# Mutations in a nanobody designed against an archaeal methyltransferase DNA-binding domain

The target was an archaeal methylated-DNA-[protein]-cysteine S-methyltransferase DNA binding domain-containing protein.

Target sequence: MYKITTEDERKLAKLGAYQQAILRLLAEVPKGKVTTYGDLAKELSKRDTNWSPFASRAVGTTMRNNPCGPQIPCHRVIKSDGTVGNFRGGAKGAVEEKIAMLKDEGVTVRRGKIDLMDFRHKFKK

Starting nanobody: QLQLVESGGGLVQAGGSMRLSCAASRNIIDYWMGWHRQAPGKQRELVAKIDGDSPGYADSVKGRFTISRDNTKNTVYLQMNSLKVEDTAVYYCAALSEYSDHVYWGQGTQVTVSS

Predicted structure:
């Protein structure tokens, strides 16, 4: 679990409340695990009923605009069908970089897919 | 492909009640269901959600609104009591399965609360 630093707090303070909440939750996802855009939205909604579980698109925007990456690990956020998805707004080579980072962390990636049965992080209640 | 159709909106006086319905085109038992609303010039906001049998509400509607579902009719309801002028908005039904990031939305139904 990544510990948010004073510098991270400075960067996070420039974001809206929802974006901050998503990135703080993402910091809980350890090396060797992944989460999904939908799981982040659902987990925030479980923790605070004012947050919508239907906001996975806004989660994607938050990942694209993460000011604390890769320490707050947006590369660990993938699609619910197990596909790796975009990284750094679709910049050239970015998906390959995301896959390399996940593999270095012990996540098995085959043809751009990750088995969520093996690697999906389960948030604590 | 899941299709959602809202109904039951209209004009109501403050303090009144209204029930919205959301009919789904297929079985919704494994879906998170919910209601959002969007007032003019505002962002769409969550009103209520239901995960299985576990409802949740935005603070602004707690104690006044009740979400429920009838899986045999593939329908979700929003009972709105003690309505306020600030409840005026277009209300949207939403559905999300455990296995997808894709949110299905209805077309919306207008609720107008007059003073």
């Amino acid at each position: 679990m990544y510990k948010i630093t004073t510098e991270d707090e400075r960067k996070l303070a420039k974001l809206g409340a929802y974006q901050q909440a998503i990135l703080r939750l993402l910091a809980e996802v350890p090396k060797g695990k992944v989460t999904t855009y939908g799981d982040l939205a659902k987990e925030l909604s479980k923790r605070d009923t004012n947050w919508s579980p239907f906001a996975s698109r806004a989660v994607g925007t938050t990942m694209r605009n993460n000011p604390c990456g890769p320490q707050i690990p947006c590369h660990r956020v993938i699609k619910s069908d197990g596909t790796v998805g975009n990284f750094r707004g679709g910049a050239k080579g970015a998906v390959e970089e995301k896959i390399a980072m996940l593999k270095d962390e012990g996540v098995t990636v085959r043809r751009g897919k990750i088995d969520l049965m093996d690697f999906r992080h389960k948030f604590k209640k | 492909q899941l299709q959602l159709v809202e109904s039951g909106g209209g004009l109501v006086q403050a303090g009144g009640s209204m029930r919205l319905s959301c009919a789904a085109s297929r079985n919704i038992i494994d879906y998170w269901m919910g209601w959002h609303r969007q007032a003019p010039g505002k962002q769409r906001e969550l009103v209520a959600k239901i995960d299985g049998d576990s409802p949740g509400y935005a603070d602004s509607v707690k104690g006044r609104f009740t979400i429920s579902r009838d899986n045999t009719k593939n329908t979700v309801y929003l009972q709105m009591n003690s309505l306020k002028v600030e409840d005026t908005a277009v209300y949207y039904c939403a559905a999300l399965s455990e296995y997808s990031d894709h949110v299905y939305w209805g077309q919306g139904t207008q609720v107008t609360v007059s003073s």

Every structure and outcome described here was predicted by computation rather than measured.

## Trial 1: Y57H+L96K+D101S

Y57H+L96K+D101S came out far behind the starting design in the prediction, with no reliable pose. In the starting design, which remained the template, Y57 (CDR2) made a backbone hydrogen bond to target T49. In CDR3, L96 rested against target K42 and F54, and D101 hydrogen-bonded to target G38, S56 and S80. A lysine beside target K42 may have been repelled, but no mutation was isolated.

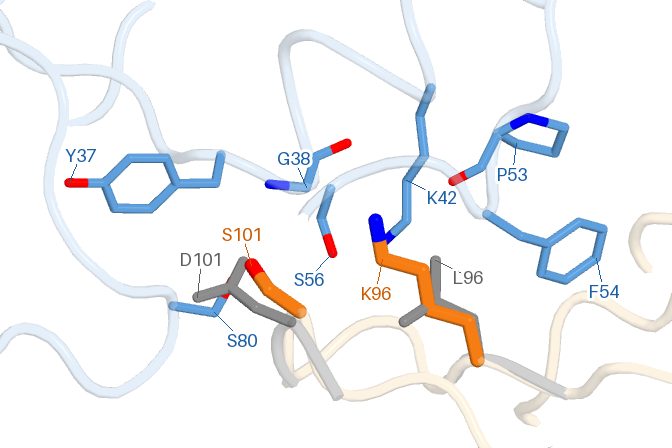
D101S and L96K overlaid on the template's pose near target G38, K42, F54 and S80, with old side chains gray, new ones orange and target residues blue. Each close-up shows one of several predicted models, with close polar atoms joined by dashes; some don't hold up in repeat predictions, and the text doesn't count them.

## Trial 2: Y99Q

Y99Q, in CDR3, finished level with the template and was not kept. Tyrosine only grazed target S80, and glutamine likewise grazed target K42 and S80, suggesting that neither side chain contributed much.

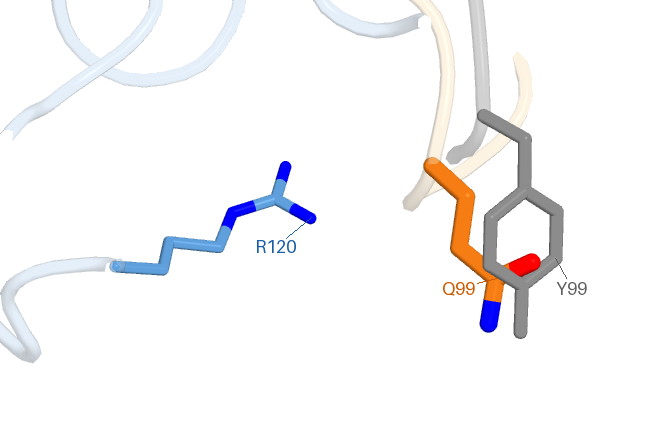
Y99Q with target R120.

## Trial 3: D51Y+E98S+Y99I

The prediction put D51Y+E98S+Y99I about even with the template, which was retained. Y51 (CDR2) packed against target K46, which aspartate had hardly reached, and I99 gained a backbone hydrogen bond to target R120. Position 98 (CDR3) exchanged its salt bridge with target K42 for a backbone hydrogen bond, while bonds to target S52 and N50 were lost elsewhere. Gains and losses may have cancelled.

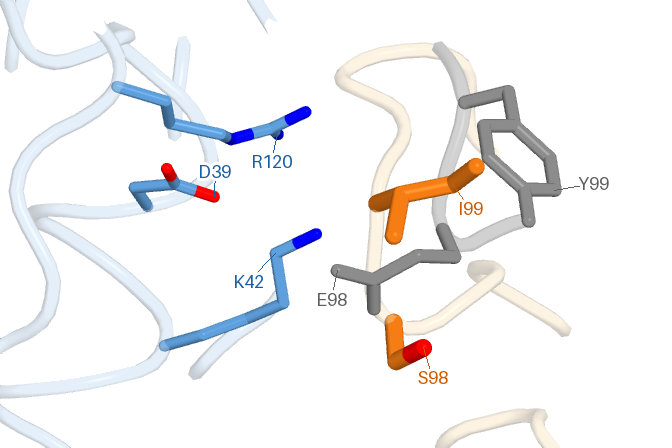
E98S and Y99I with target D39, K42 and R120.

## Trial 4: D51E+Y99R

D51E+Y99R came out ahead in the prediction and became the template. Before and after, position 51 only brushed target K46, and position 99 target S80, so the contacts did not explain the gain.

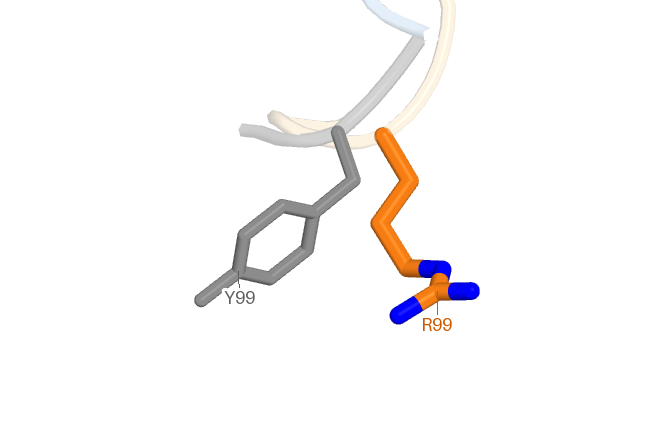
Y99R, with no target residue near enough to be drawn.

## Trial 5: G34M+K49Y+E98Y

G34M+K49Y+E98Y fell far behind and could not be placed on the target with confidence. In the template, G34 (CDR1) lay just within reach of target F54. K49 (CDR2) hydrogen-bonded to target S45 and leaned on target P53, and E98 formed a salt bridge with target K42. Crowding or the loss of these polar contacts could have been responsible.

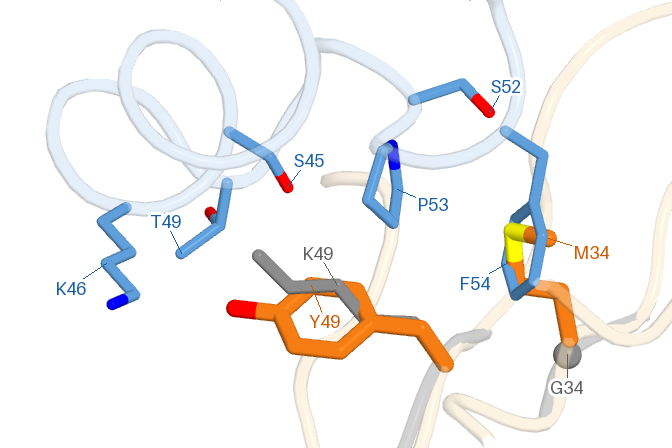
K49Y and G34M overlaid on the template's pose near target S45, P53 and F54.

## Trial 6: W32L+K49S+D101K

With W32L+K49S+D101K, the design ended far behind, its pose uncertain. The mutations replaced three well-connected residues: W32 (CDR1), which lay against target K42, K46, P53 and F54; K49, bonded to target S45; and D101, bonded to target G38, S56 and S80. Their shares of the loss could not be separated.

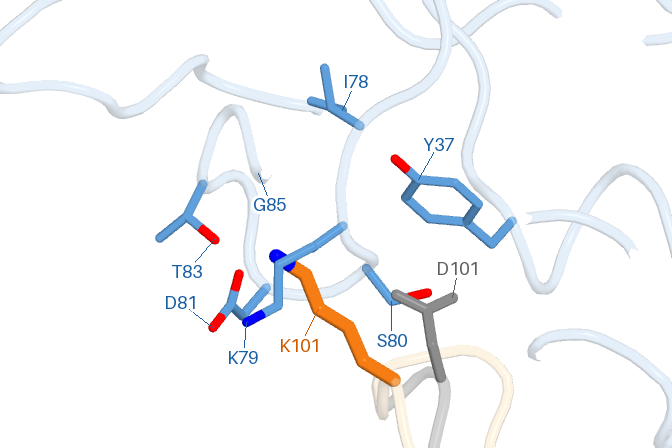
D101K overlaid on the template's pose near target Y37, K79 and S80.

## Trial 7: L96E+V103Y

The CDR3 pair L96E+V103Y came out behind the template. E96 kept leucine's contact with target F54 but not its packing against target K42. Y103 reached beyond target F54 to A55 and S56, while binder framework residue L46 lost its contact with that ring. A charge beside the nonpolar ring, or the added bulk of tyrosine, may have disturbed the fit.

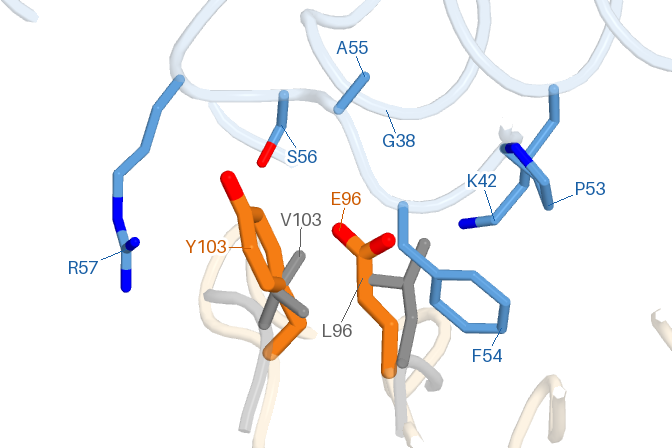
L96E and V103Y with target K42, F54, A55 and S56.

## Trial 8: Y57E+R99L+H102D

Y57E+R99L+H102D moved ahead in the prediction, and all three mutations were carried forward. E57, like tyrosine, only skimmed target T49, and neither L99 nor D102 (CDR3) touched the target consistently. Elsewhere, packing was gained against target G38, N50 and P53, while binder W32 lost contact with target F54 and binder D101 lost some hydrogen bonding. The added negative charge may have suited this lysine-rich site, but the contacts gave no clear explanation.

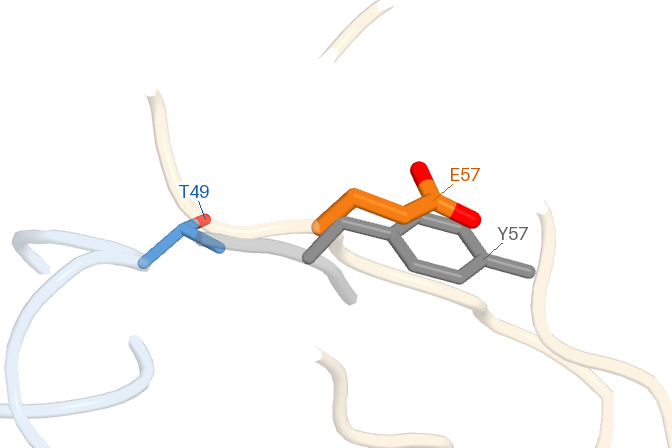
Y57E with target T49.

## Trial 9: K49R+S100K

K49R+S100K came out neither ahead nor behind, leaving the template unchanged. R49 preserved the hydrogen bonds to target S45 and the packing against target P53, suggesting that either long, basic side chain could serve. K100 (CDR3) lost serine's backbone hydrogen bond to target S80, while binder S97 and E98 gained backbone bonds to target K42.

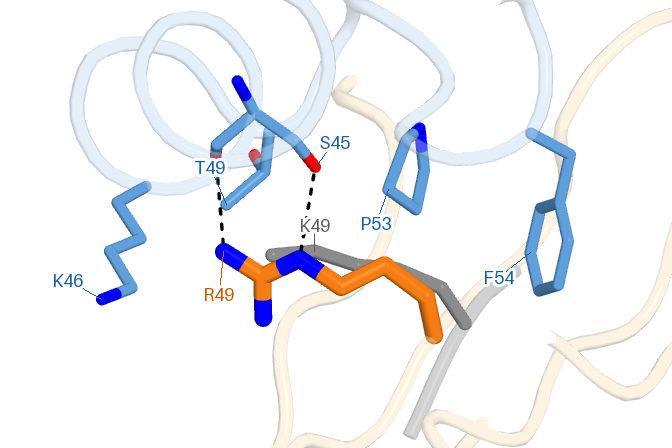
K49R with target S45, T49 and P53.

## Trial 10: G34K

G34K alone dropped the design far behind, without a dependable pose. Glycine had sat at the edge of target F54, and its lack of a side chain probably left room for the ring. The loss in the trial containing G34M was consistent with this reading.

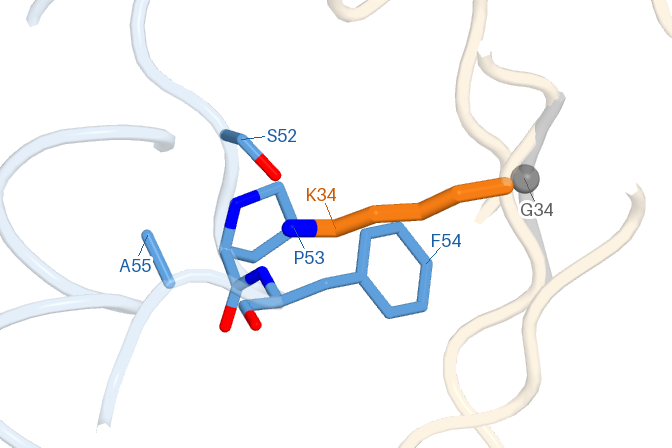
G34K overlaid on the template's pose near target S52, P53 and F54.

## Trial 11: W32Q+A95W+E98S

The prediction placed W32Q+A95W+E98S far behind and yielded no trustworthy pose. W32 had covered target K42, K46 and P53, whereas A95 (CDR3) and E98 had only marginal contact with target F54 and K42, respectively. Removing one large ring and inserting another elsewhere could each have been disruptive.

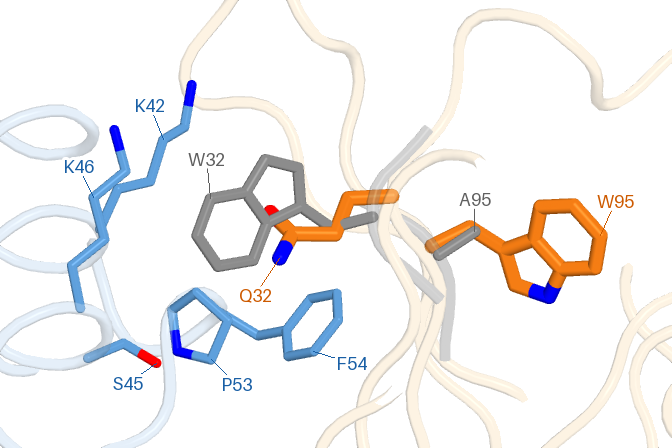
W32Q and A95W with target K42, K46, P53 and F54.

## Trial 12: W32D+D101E

W32D+D101E finished far behind the template. D32 formed a salt bridge with target K42 in place of tryptophan's broad packing. At position 101, glutamate shifted a salt bridge from target K42 to R120 and hydrogen-bonded to target T36 and G38, but stayed near the like-charged target D39. The new polar contacts apparently could not replace the aromatic surface, although D101E may have carried its own cost.

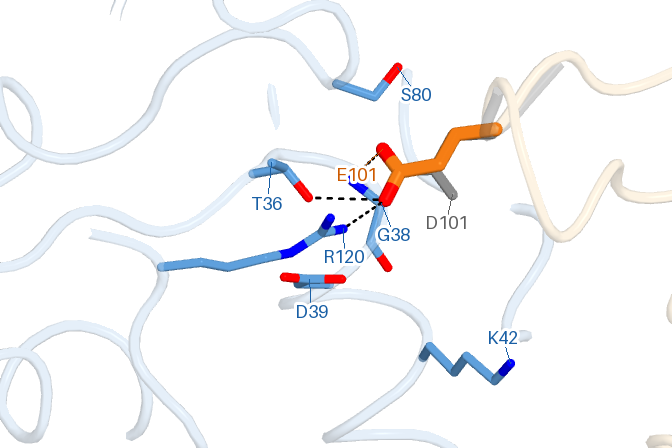
D101E with target T36, G38, D39, K42 and R120.

## Trial 13: G56Q

G56Q, in CDR2, came out behind. Glutamine packed against target T49, which glycine had scarcely touched, and binder K49 gained hydrogen bonds to the backbone of target T49 and W51. These added contacts did not account for the loss; the loop may have depended on glycine's flexibility.

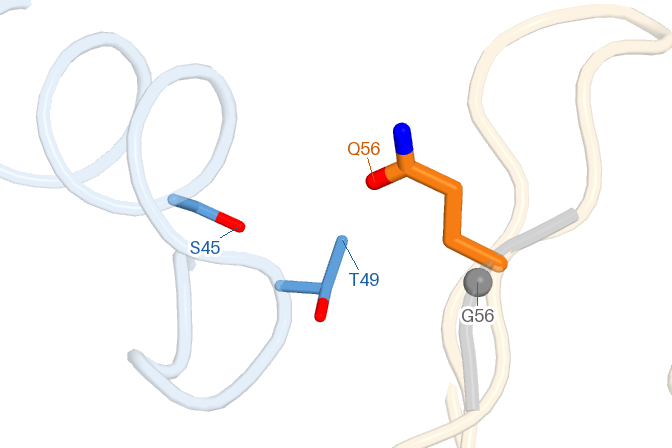
G56Q with target S45 and T49.

## Trial 14: L96V

L96V came out far ahead in the prediction and became the template. Valine still packed against target K42 and F54 but gave up leucine's contact with target P53. Binder W32 regained its contact with target F54, and binder S97 and E98 formed backbone hydrogen bonds to target K42. The shorter nonpolar side chain plausibly let its neighbors settle closer. The same backbone bonds had appeared in trial 9 without a net gain, so they were probably not the whole explanation.

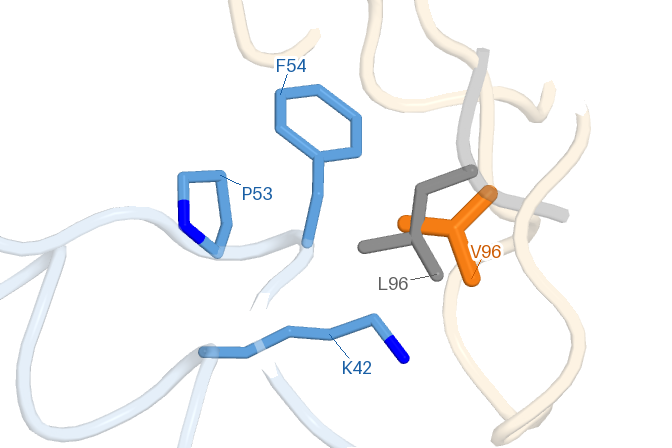
L96V with target K42, P53 and F54.

## Trial 15: G34N+E51S+E57Y

G34N+E51S+E57Y landed far behind, with its placement unresolved. The replaced residues had only light contact with target F54, K46 and T49, respectively. Given trial 10, a side chain at position 34 was the likeliest cause, though the loss of negative charge may have contributed.

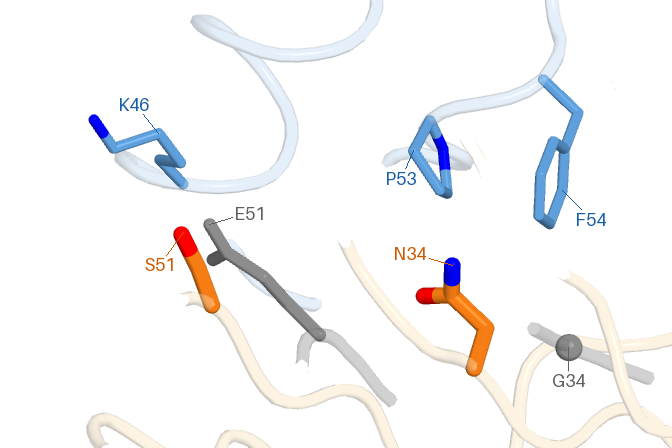
G34N and E51S with target K46, P53 and F54.

## Trial 16: W32Q

On its own, W32Q left the design far behind. Glutamine retained the contact with target P53 but lost those with target K42, K46 and F54. Binder E98 also lost its bond to target K42, and binder L99 its hold on target R120. The broad indole ring thus appeared to support CDR3 as well as cover the target.

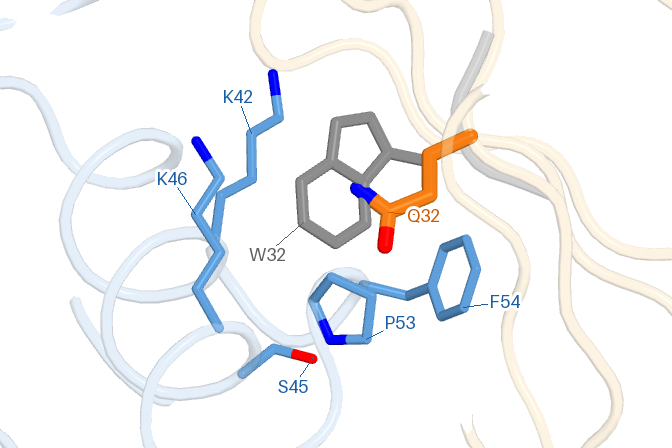
W32Q with target K42, K46, P53 and F54.

## Final design: D51E+Y57E+L96V+Y99L+H102D

The best design was that of trial 14, which also carried the gains of trials 4 and 8. It came out far ahead of the starting nanobody, with a confidently predicted interface.

Final sequence: QLQLVESGGGLVQAGGSMRLSCAASRNIIDYWMGWHRQAPGKQRELVAKIEGDSPGEADSVKGRFTISRDNTKNTVYLQMNSLKVEDTAVYYCAAVSELSDDVYWGQGTQVTVSS

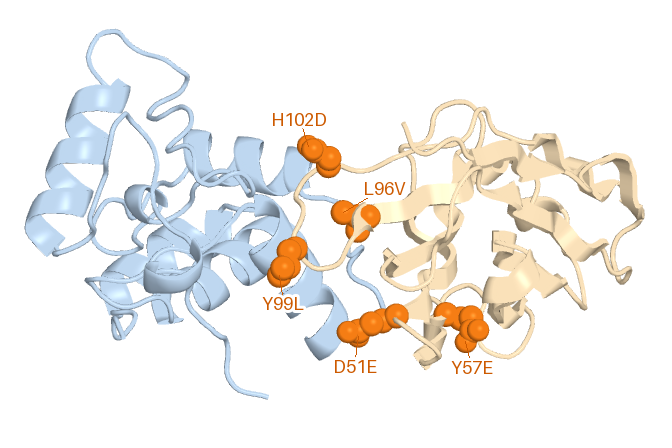
The final complex, with the target pale blue, the binder pale orange and side chains that differ from the start as orange spheres.

## What the predictions favored

The predictions favored a close nonpolar fit around target F54, supplied by binder W32, A94, V96 and V103 and framework H36, L46 and W105. Single mutations gave the firmest guidance: a large aromatic at position 32, compact valine rather than leucine at 96, and glycine at 34 and, in CDR2, at 56.

Polar contacts surrounded this core. Lysine or arginine at binder position 49 bonded to target S45, and framework D59 to target N50. The CDR3 backbone engaged target K42 and R120, and binder D101 bonded to target G38, S56 and S80, although it was never mutated alone. Positions 51 and 99 tolerated varied side chains, and acidic residues at 51, 57 and 102 accompanied gains without being isolated.

The predictions argued against adding a side chain at 34, replacing W32 with a smaller or polar residue and, less certainly, placing a charge at 96. Additional contacts did not by themselves put a design ahead.